# Side-chain replacements in a nanobody designed against PhnA

The target is the putative alkylphosphonate utilization operon protein PhnA.

Target sequence: MEWAKSGMVDENAPKHVDSNGVELQHGDSVVLIKDLNVKGATFTAKRGTPVRNIRLVHDNHEQIEGKINGQSIVILTQYVKK

Starting nanobody, numbered sequentially along the chain: EVQLVESGGGVVQPGGSLRLSCAASGFTISSYIMYWYRQAAGIERELIATIDSDGFLVYVDSVKGRFTISRDNSENTMYLQMNSLRAEDTGLYYCARPRSRYSTYKYWGQGTLVTVSS

Folding the sequences together gives this model.
């Protein structure tokens, strides 16, 4: 019953996908496709900034977490490309 | 009360064009990220385009260059101009607004049907 146990639970959850529809995974590297004003910090993360070793946000398929200028920030997946 | 009403769907031949509308009420459309989704029969809804409060546009690869999202803030309405339509574009088209900044739950319209057939 391997497929029934694993496939039913996981396949109901939407996947994290980048701005082009490419699936994202923990540890991936992406680049910003839009300048982002980082709340809580007084800097703008520029378009083209690489974000390495991303983490998928648990229970939110539209968000990832990554570090920019040493600060961990939450980024919408539609603002990145792999 | 937040409401979204899609319109403009219909039957077109391959290569044809349609313009969809998403009329919003209960909020100012330019203050939110807005989404276009589509759903073909028997599969999950697919995000295809977004416009955010800054006017930044994102399109998935399958529609890029063929679809254009826009909005008219005076009419509180978002549009999807669909050109060079293909059979695989057939489906029910929805606009959506997130319920809150950190939630994947959304307010949805009823959808408008687009059928691309010869």
């Amino acid at each position: 019953m391997e497929w029934a146990k694993s496939g039913m639970v996981d396949e109901n959850a939407p996947k994290h996908v980048d701005s082009n529809g490419v699936e994202l995974q923990h540890g991936d590297s992406v680049v910003l496709i839009k300048d982002l004003n980082v709340k809580g910090a007084t800097f703008t993360a520029k378009r083209g900034t690489p974000v390495r070793n991303i983490r998928l946000v648990h229970d939110n398929h539209e968000q990832i977490e990554g570090k920019i200028n040493g600060q961990s920030i939450v980024i919408l997946t539609q603002y990145v490309k792999k | 009360e937040v409401q979204l009403v899609e319109s403009g769907g219909g039957v077109v031949q391959p290569g044809g064009s349609l313009r969809l509308s998403c009329a919003a009420s209960g909020f100012t459309i330019s203050s939110y990220i807005m989404y276009w989704y589509r759903q073909a029969a028997g599969i999950e809804r697919e995000l295809i385009a977004t416009i955010d409060s800054d006017g930044f546009l994102v399109y998935v690869d399958s529609v890029k260059g063929r679809f254009t999202i826009s909005r008219d803030n005076s009419e509180n309405t978002m549009y999807l101009q669909m050109n060079s339509l293909r059979a695989e574009d057939t489906g029910l088209y929805y606009c959506a607004r997130p319920r809150s900044r950190y939630s994947t739950y959304k307010y949805w319209g009823q959808g408008t049907l687009v059928t691309v057939s010869s």

All structures and effects described here come from computation, and none was measured experimentally.

## Trial 1

The nanobody replacement Y59->L, in CDR2, leaves predicted binding about the same. Both side chains only graze target S19 and N20, so the aromatic ring appears to contribute little. The starting design remains the parent sequence, the best design so far.

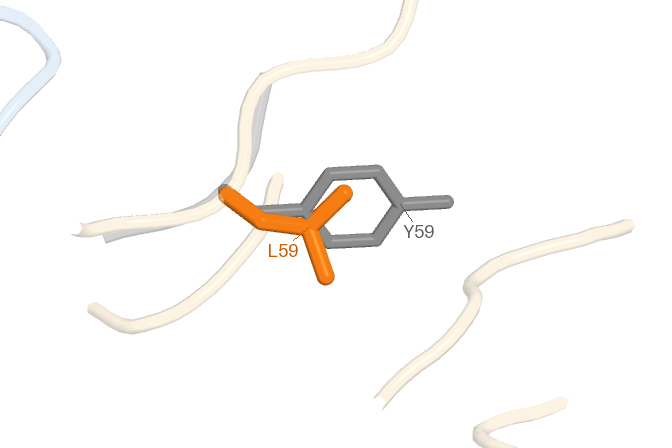
Y59->L, with no target residue near enough to draw; close-ups show the old side chain in gray, the new one in orange and target residues in blue. Throughout, dashed lines are the polar contacts of just the one model drawn; the description keeps to bonds found in a majority of the models.

## Trial 2

With V58->T in CDR2 and R101->E in CDR3, the nanobody is predicted to bind far better. T58 keeps the packing on target S19 but drops that on Q78, and its hydroxyl may suit this polar surface. Position 101 loses a marginal contact with target K39, possibly relieving repulsion between positive charges. The two effects are not separated, and both replacements enter the parent sequence.

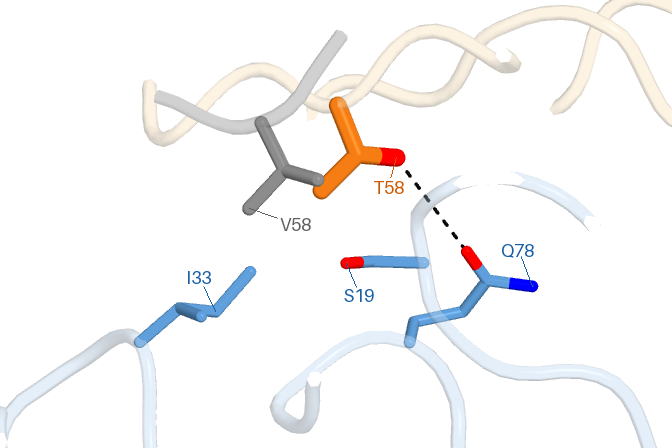
V58->T beside target S19, I33 and Q78.

## Trial 3

P98->R in CDR3 is predicted to bind better and is carried forward. Proline has no stable contact with the target, whereas arginine forms a salt bridge to target E62, which nanobody K106 also engages. The extra charge pairing plausibly explains the gain, along with new packing of nanobody Y35 on target Q78.

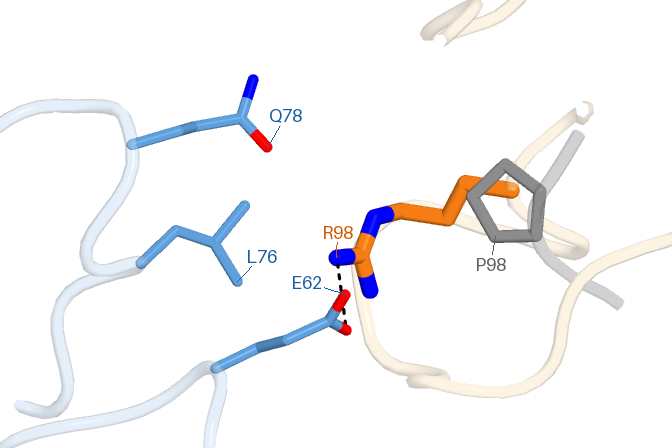
P98->R with target E62, L76 and Q78.

## Trial 4

Combining D54->W in CDR2 with Y102->E in CDR3 makes predicted binding far worse, and neither is kept. D54 packs against target K34 and forms a salt bridge with it, while the uncharged tryptophan hardly reaches it. Position 102 trades packing on target K39 for a backbone hydrogen bond to N60. The lost salt bridge is a likely cause, though either replacement may contribute.

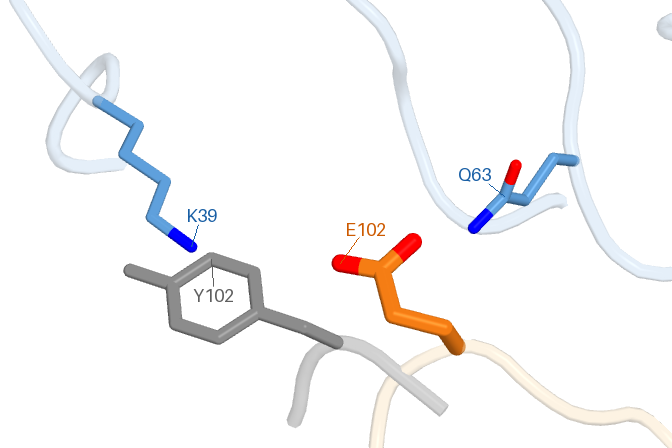
Y102->E near target K39 and Q63.

## Trial 5

The variant carrying I29->F in CDR1 and T58->V is predicted to bind far worse than the parent sequence and is dropped. Position 29 has no steady contact in either form, and valine still rests on target S19. Elsewhere, nanobody Y35, Y37 and V60 lose contacts with target Q78, E62 and N20, respectively. Removing the hydroxyl or enlarging residue 29 may disturb the wider fit.

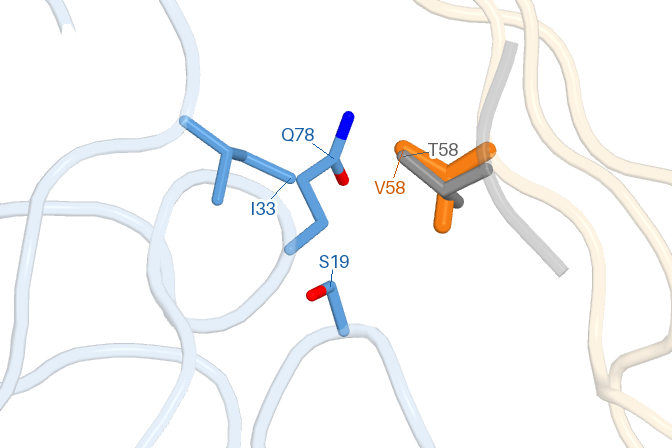
T58->V with target S19, I33 and Q78.

## Trial 6

F56->V in CDR2 gives far worse predicted binding and is discarded. The phenylalanine lies against target I33, K34 and Y79, whose hydrocarbon portions offer a nonpolar patch. Valine is probably too short to cover it, although the variant cannot be placed reliably on the target.

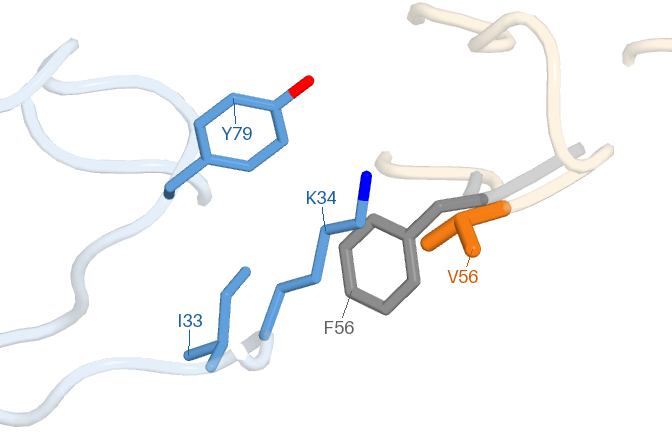
F56->V laid onto the parent pose, with target I33, K34 and Y79.

## Trial 7

Together, F56->Q and R98->W are predicted to bind far worse, so the parent sequence stands. The pair removes both the ring on target I33, K34 and Y79 and a positive charge paired with target E62. No dependable binding geometry emerges, and the loss cannot be divided between the replacements.

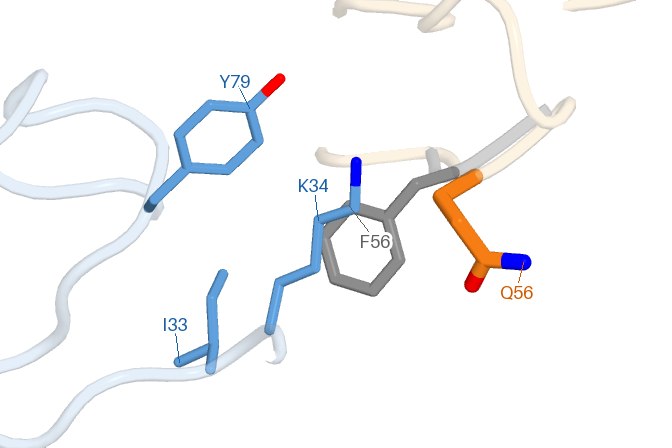
F56->Q superimposed on the parent pose, beside target I33, K34 and Y79.

## Trial 8

Predicted binding is far worse with F56->Y and T58->Q, and both are set aside. Y56 still packs on target K34 and Y79 and hydrogen bonds to the backbone of target I33. Q58 leaves target S19 to hydrogen bond with Q78 and pack on Y79. The nanobody shifts, however, and its Y37, D54 and V60 lose contacts with target E62, K34 and N20. The new hydrogen bonds seem to come at the expense of the overall fit.

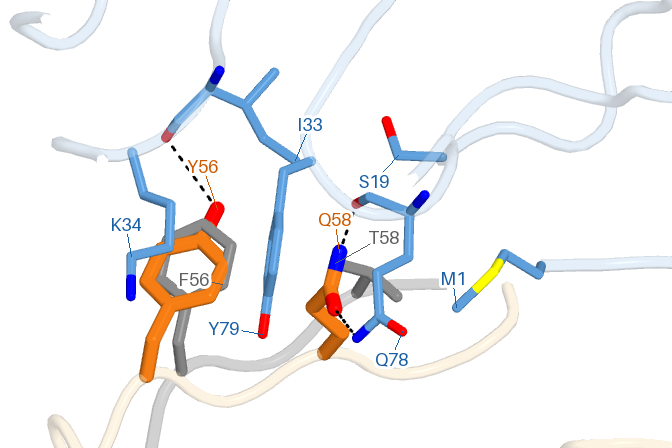
F56->Y and T58->Q among target S19, I33, K34, Q78 and Y79.

## Trial 9

Restoring two starting residues, T58->V and R98->P, yields a nanobody predicted to bind far worse. Valine packs on target S19 and Q78, but proline gives up the salt bridge to target E62. The loss is larger than the gain from P98->R alone, which suggests that threonine also matters. The parent sequence keeps T58 and R98.

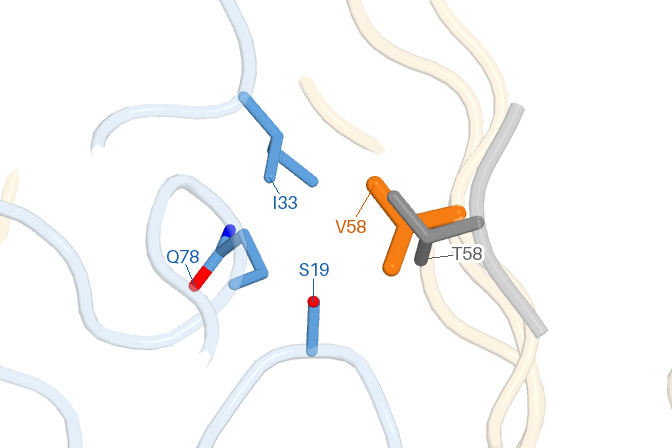
T58->V next to target S19, I33 and Q78.

## Trial 10

K106->Y in CDR3 is predicted to bind worse and is not adopted. Tyrosine packs against target E62 and hydrogen bonds to it, in place of the lysine salt bridge. This carboxylate appears to prefer a positive partner to a neutral hydrogen bond donor.

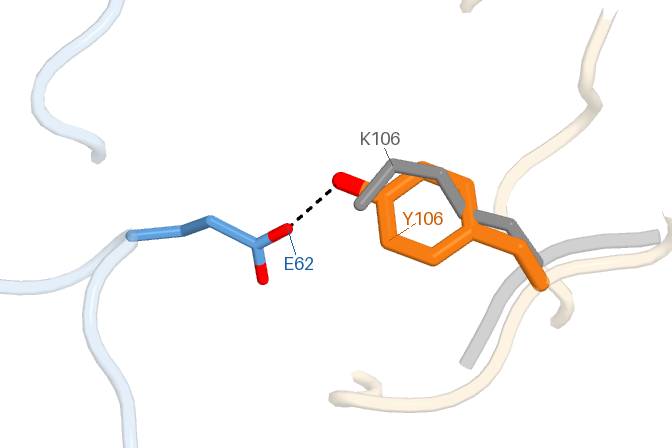
K106->Y beside target E62.

## Trial 11

With I33->R in its CDR1, the nanobody is predicted to bind far worse, and isoleucine stays. Nanobody I33 makes only light contact with target L76, Q78 and Y79. A long, charged side chain may not fit against this partly nonpolar surface, but the modelled complex is too uncertain to confirm that.

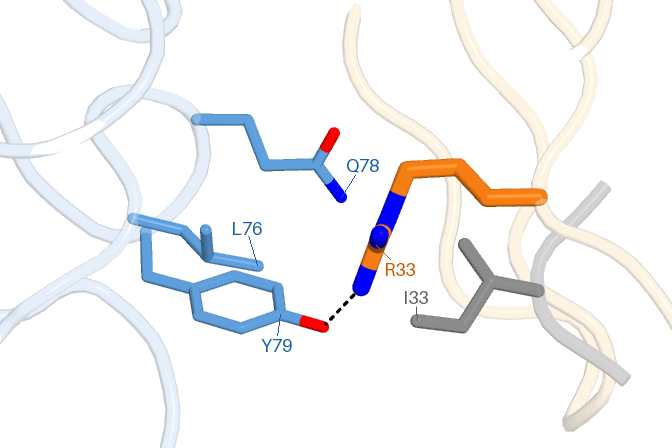
Nanobody I33->R with target L76, Q78 and Y79.

## Trial 12

T50->S in CDR2 and Y102->W in CDR3 leave predicted binding essentially unchanged, and neither is retained. Either residue at 50 just brushes target Q78. Tryptophan keeps the packing on target K39 and adds packing on V74 and a backbone hydrogen bond to Q63. These extra contacts bring the pair no evident benefit.

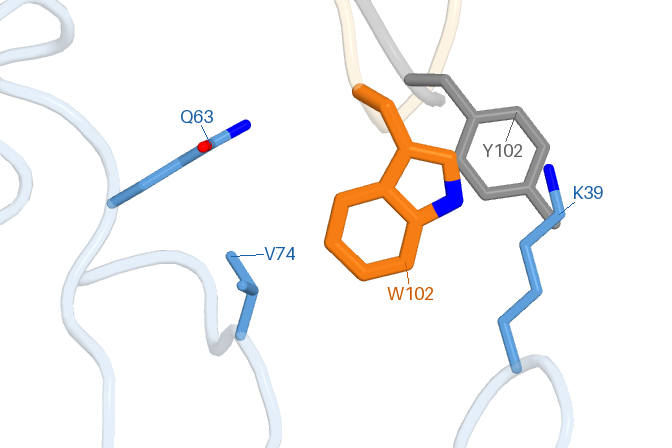
Y102->W with target K39, Q63 and V74.

## Trial 13

T104->D in CDR3 is predicted to bind about as well as the parent sequence, which stays in place. Threonine packs on target N60, while aspartate extends the packing to H61 and E62 and hydrogen bonds to the backbone and side chain of H61. Placing a negative charge near target E62 may offset these gains.

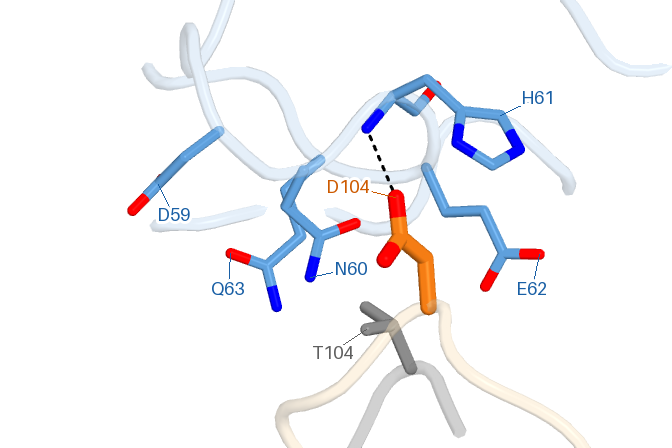
T104->D alongside target D59, N60, H61, E62 and Q63.

## Trial 14

The CDR2 replacements D52->E and Y59->R make predicted binding far worse and are not kept. D52 forms a salt bridge with target K34 and a hydrogen bond with Y79, whereas Y59 only skims target S19 and N20. Glutamate preserves the charge, but its extra length may spoil that geometry. The variant has no reliable placement, and arginine could also be responsible.

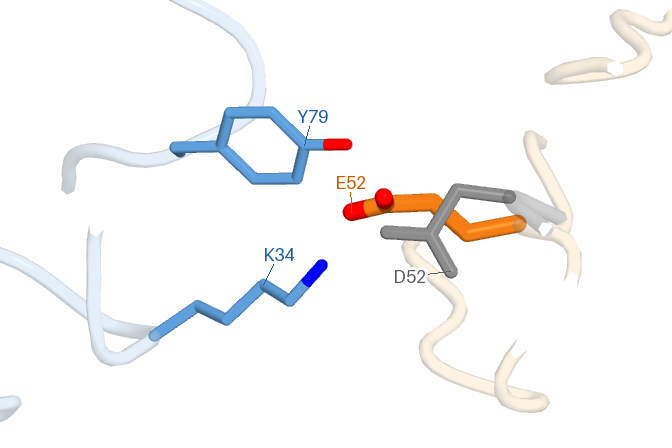
D52->E laid onto the parent pose, with target K34 and Y79.

## Trial 15

With L57->K in CDR2 and T104->S in CDR3, the nanobody is predicted to bind better, and both join the parent sequence. Position 57 has no steady target contact before or after. Serine exchanges packing on target N60 for a hydrogen bond to H61 and packing on E62. Nanobody I33 takes over from Y35 in packing on target Q78, and nanobody R98 loses its salt bridge to target E62. Serine may help by engaging H61 without the charge of aspartate, but an indirect effect of K57 cannot be excluded.

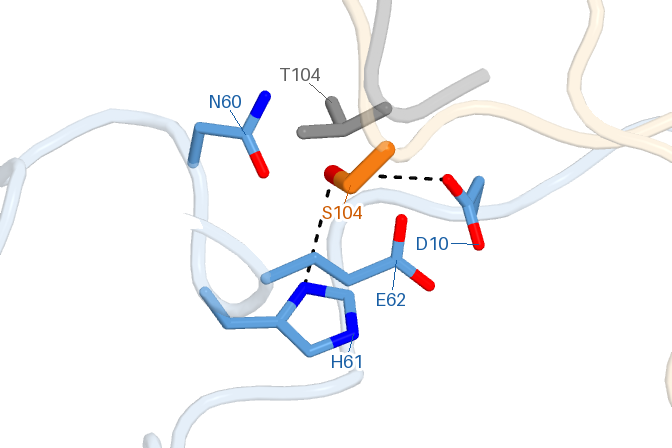
T104->S with target D10, N60, H61 and E62, the previous nanobody laid onto the new pose.

## Trial 16

Pairing T58->E with K106->T gives far worse predicted binding, so the parent sequence is unchanged. The replacements put a longer, charged side chain where threonine meets target S19 and remove the lysine that pairs with target E62. Either could be costly, and the new contacts cannot be assigned with confidence.

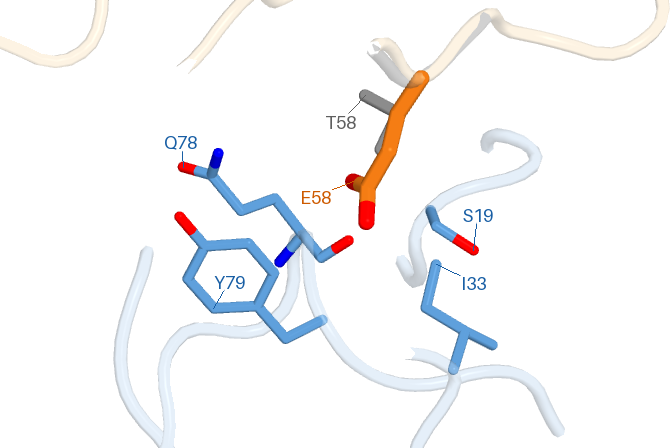
T58->E superimposed on the parent pose, near target S19, I33, Q78 and Y79.

## Trial 17

A variant with F56->I and the CDR3 replacement Y107->F is predicted to bind far worse and is discarded. Isoleucine retains packing on target K34 but loses target I33 and Y79, while position 107 has no persistent contact either way. The missing ring at 56 is the likelier cause, consistent with F56->V alone.

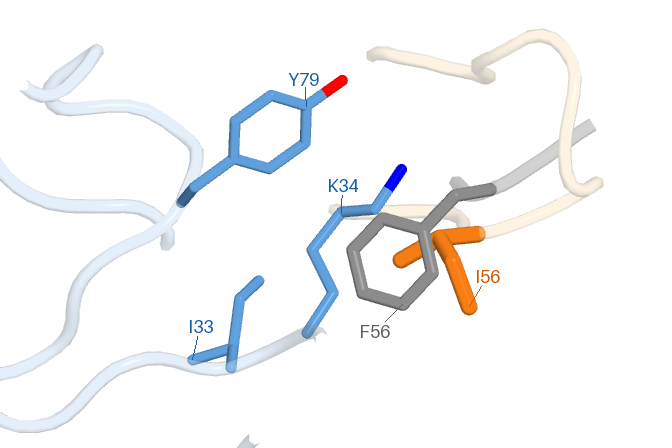
F56->I against target I33, K34 and Y79.

## Trial 18

R98->E is predicted to bind far worse, and arginine is retained. In this parent sequence R98 only grazes target E62 and L76, yet the glutamate variant has no dependable binding geometry. Repulsion from target E62 is a plausible cause, since charge can matter without close contact.

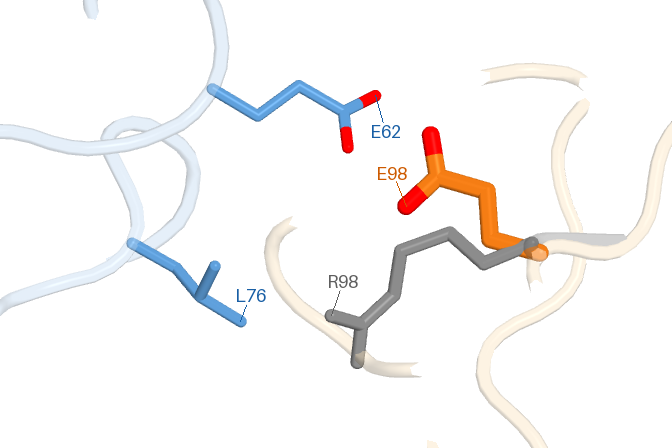
R98->E laid onto the parent pose, with target E62 and L76.

## The resulting design and what PhnA favors

The best design comes from trial 15. It carries L57->K, V58->T, P98->R, R101->E and T104->S, has a confidently modelled interface, and is predicted to bind far better than the starting nanobody.

Final sequence: EVQLVESGGGVVQPGGSLRLSCAASGFTISSYIMYWYRQAAGIERELIATIDSDGFKTYVDSVKGRFTISRDNSENTMYLQMNSLRAEDTGLYYCARRRSEYSSYKYWGQGTLVTVSS

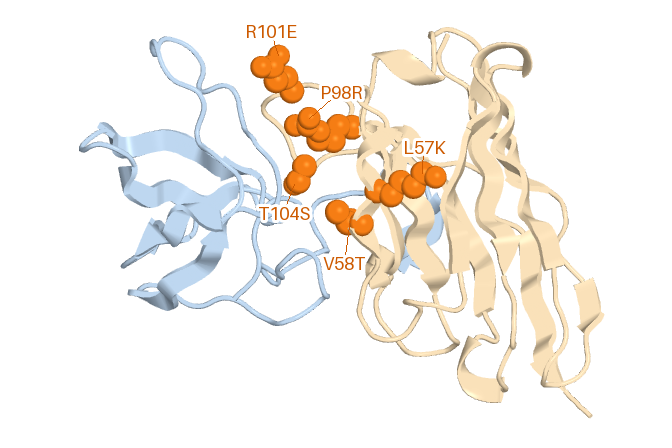
The whole final complex, with the target in pale blue, the nanobody in pale orange and side chains that differ from the start as orange spheres.

The predictions favor a CDR2 that places phenylalanine at 56 against target I33, K34 and Y79, with aspartates at 52 and 54 pairing with target K34. A small polar threonine is preferred at 58, beside target S19, although this position is only ever changed together with another. Nanobody I33, Y35 and T50 meet target Q78, and framework residues V60, D61 and K64 hold target N20.

Around target E62, the predictions favor positive charge at nanobody 98 and 106, and a small neutral hydrogen bonding residue at 104 appears to suit target H61. Positions 59 and 102 tolerate some variation. The changes to avoid are smaller side chains at 56, arginine at nanobody 33, negative charge at 98 and loss of charge at 106, and probably also longer residues at 52, 54 and 58. Added contacts alone do not ensure better predicted binding, particularly when they displace a salt bridge or shift the pose.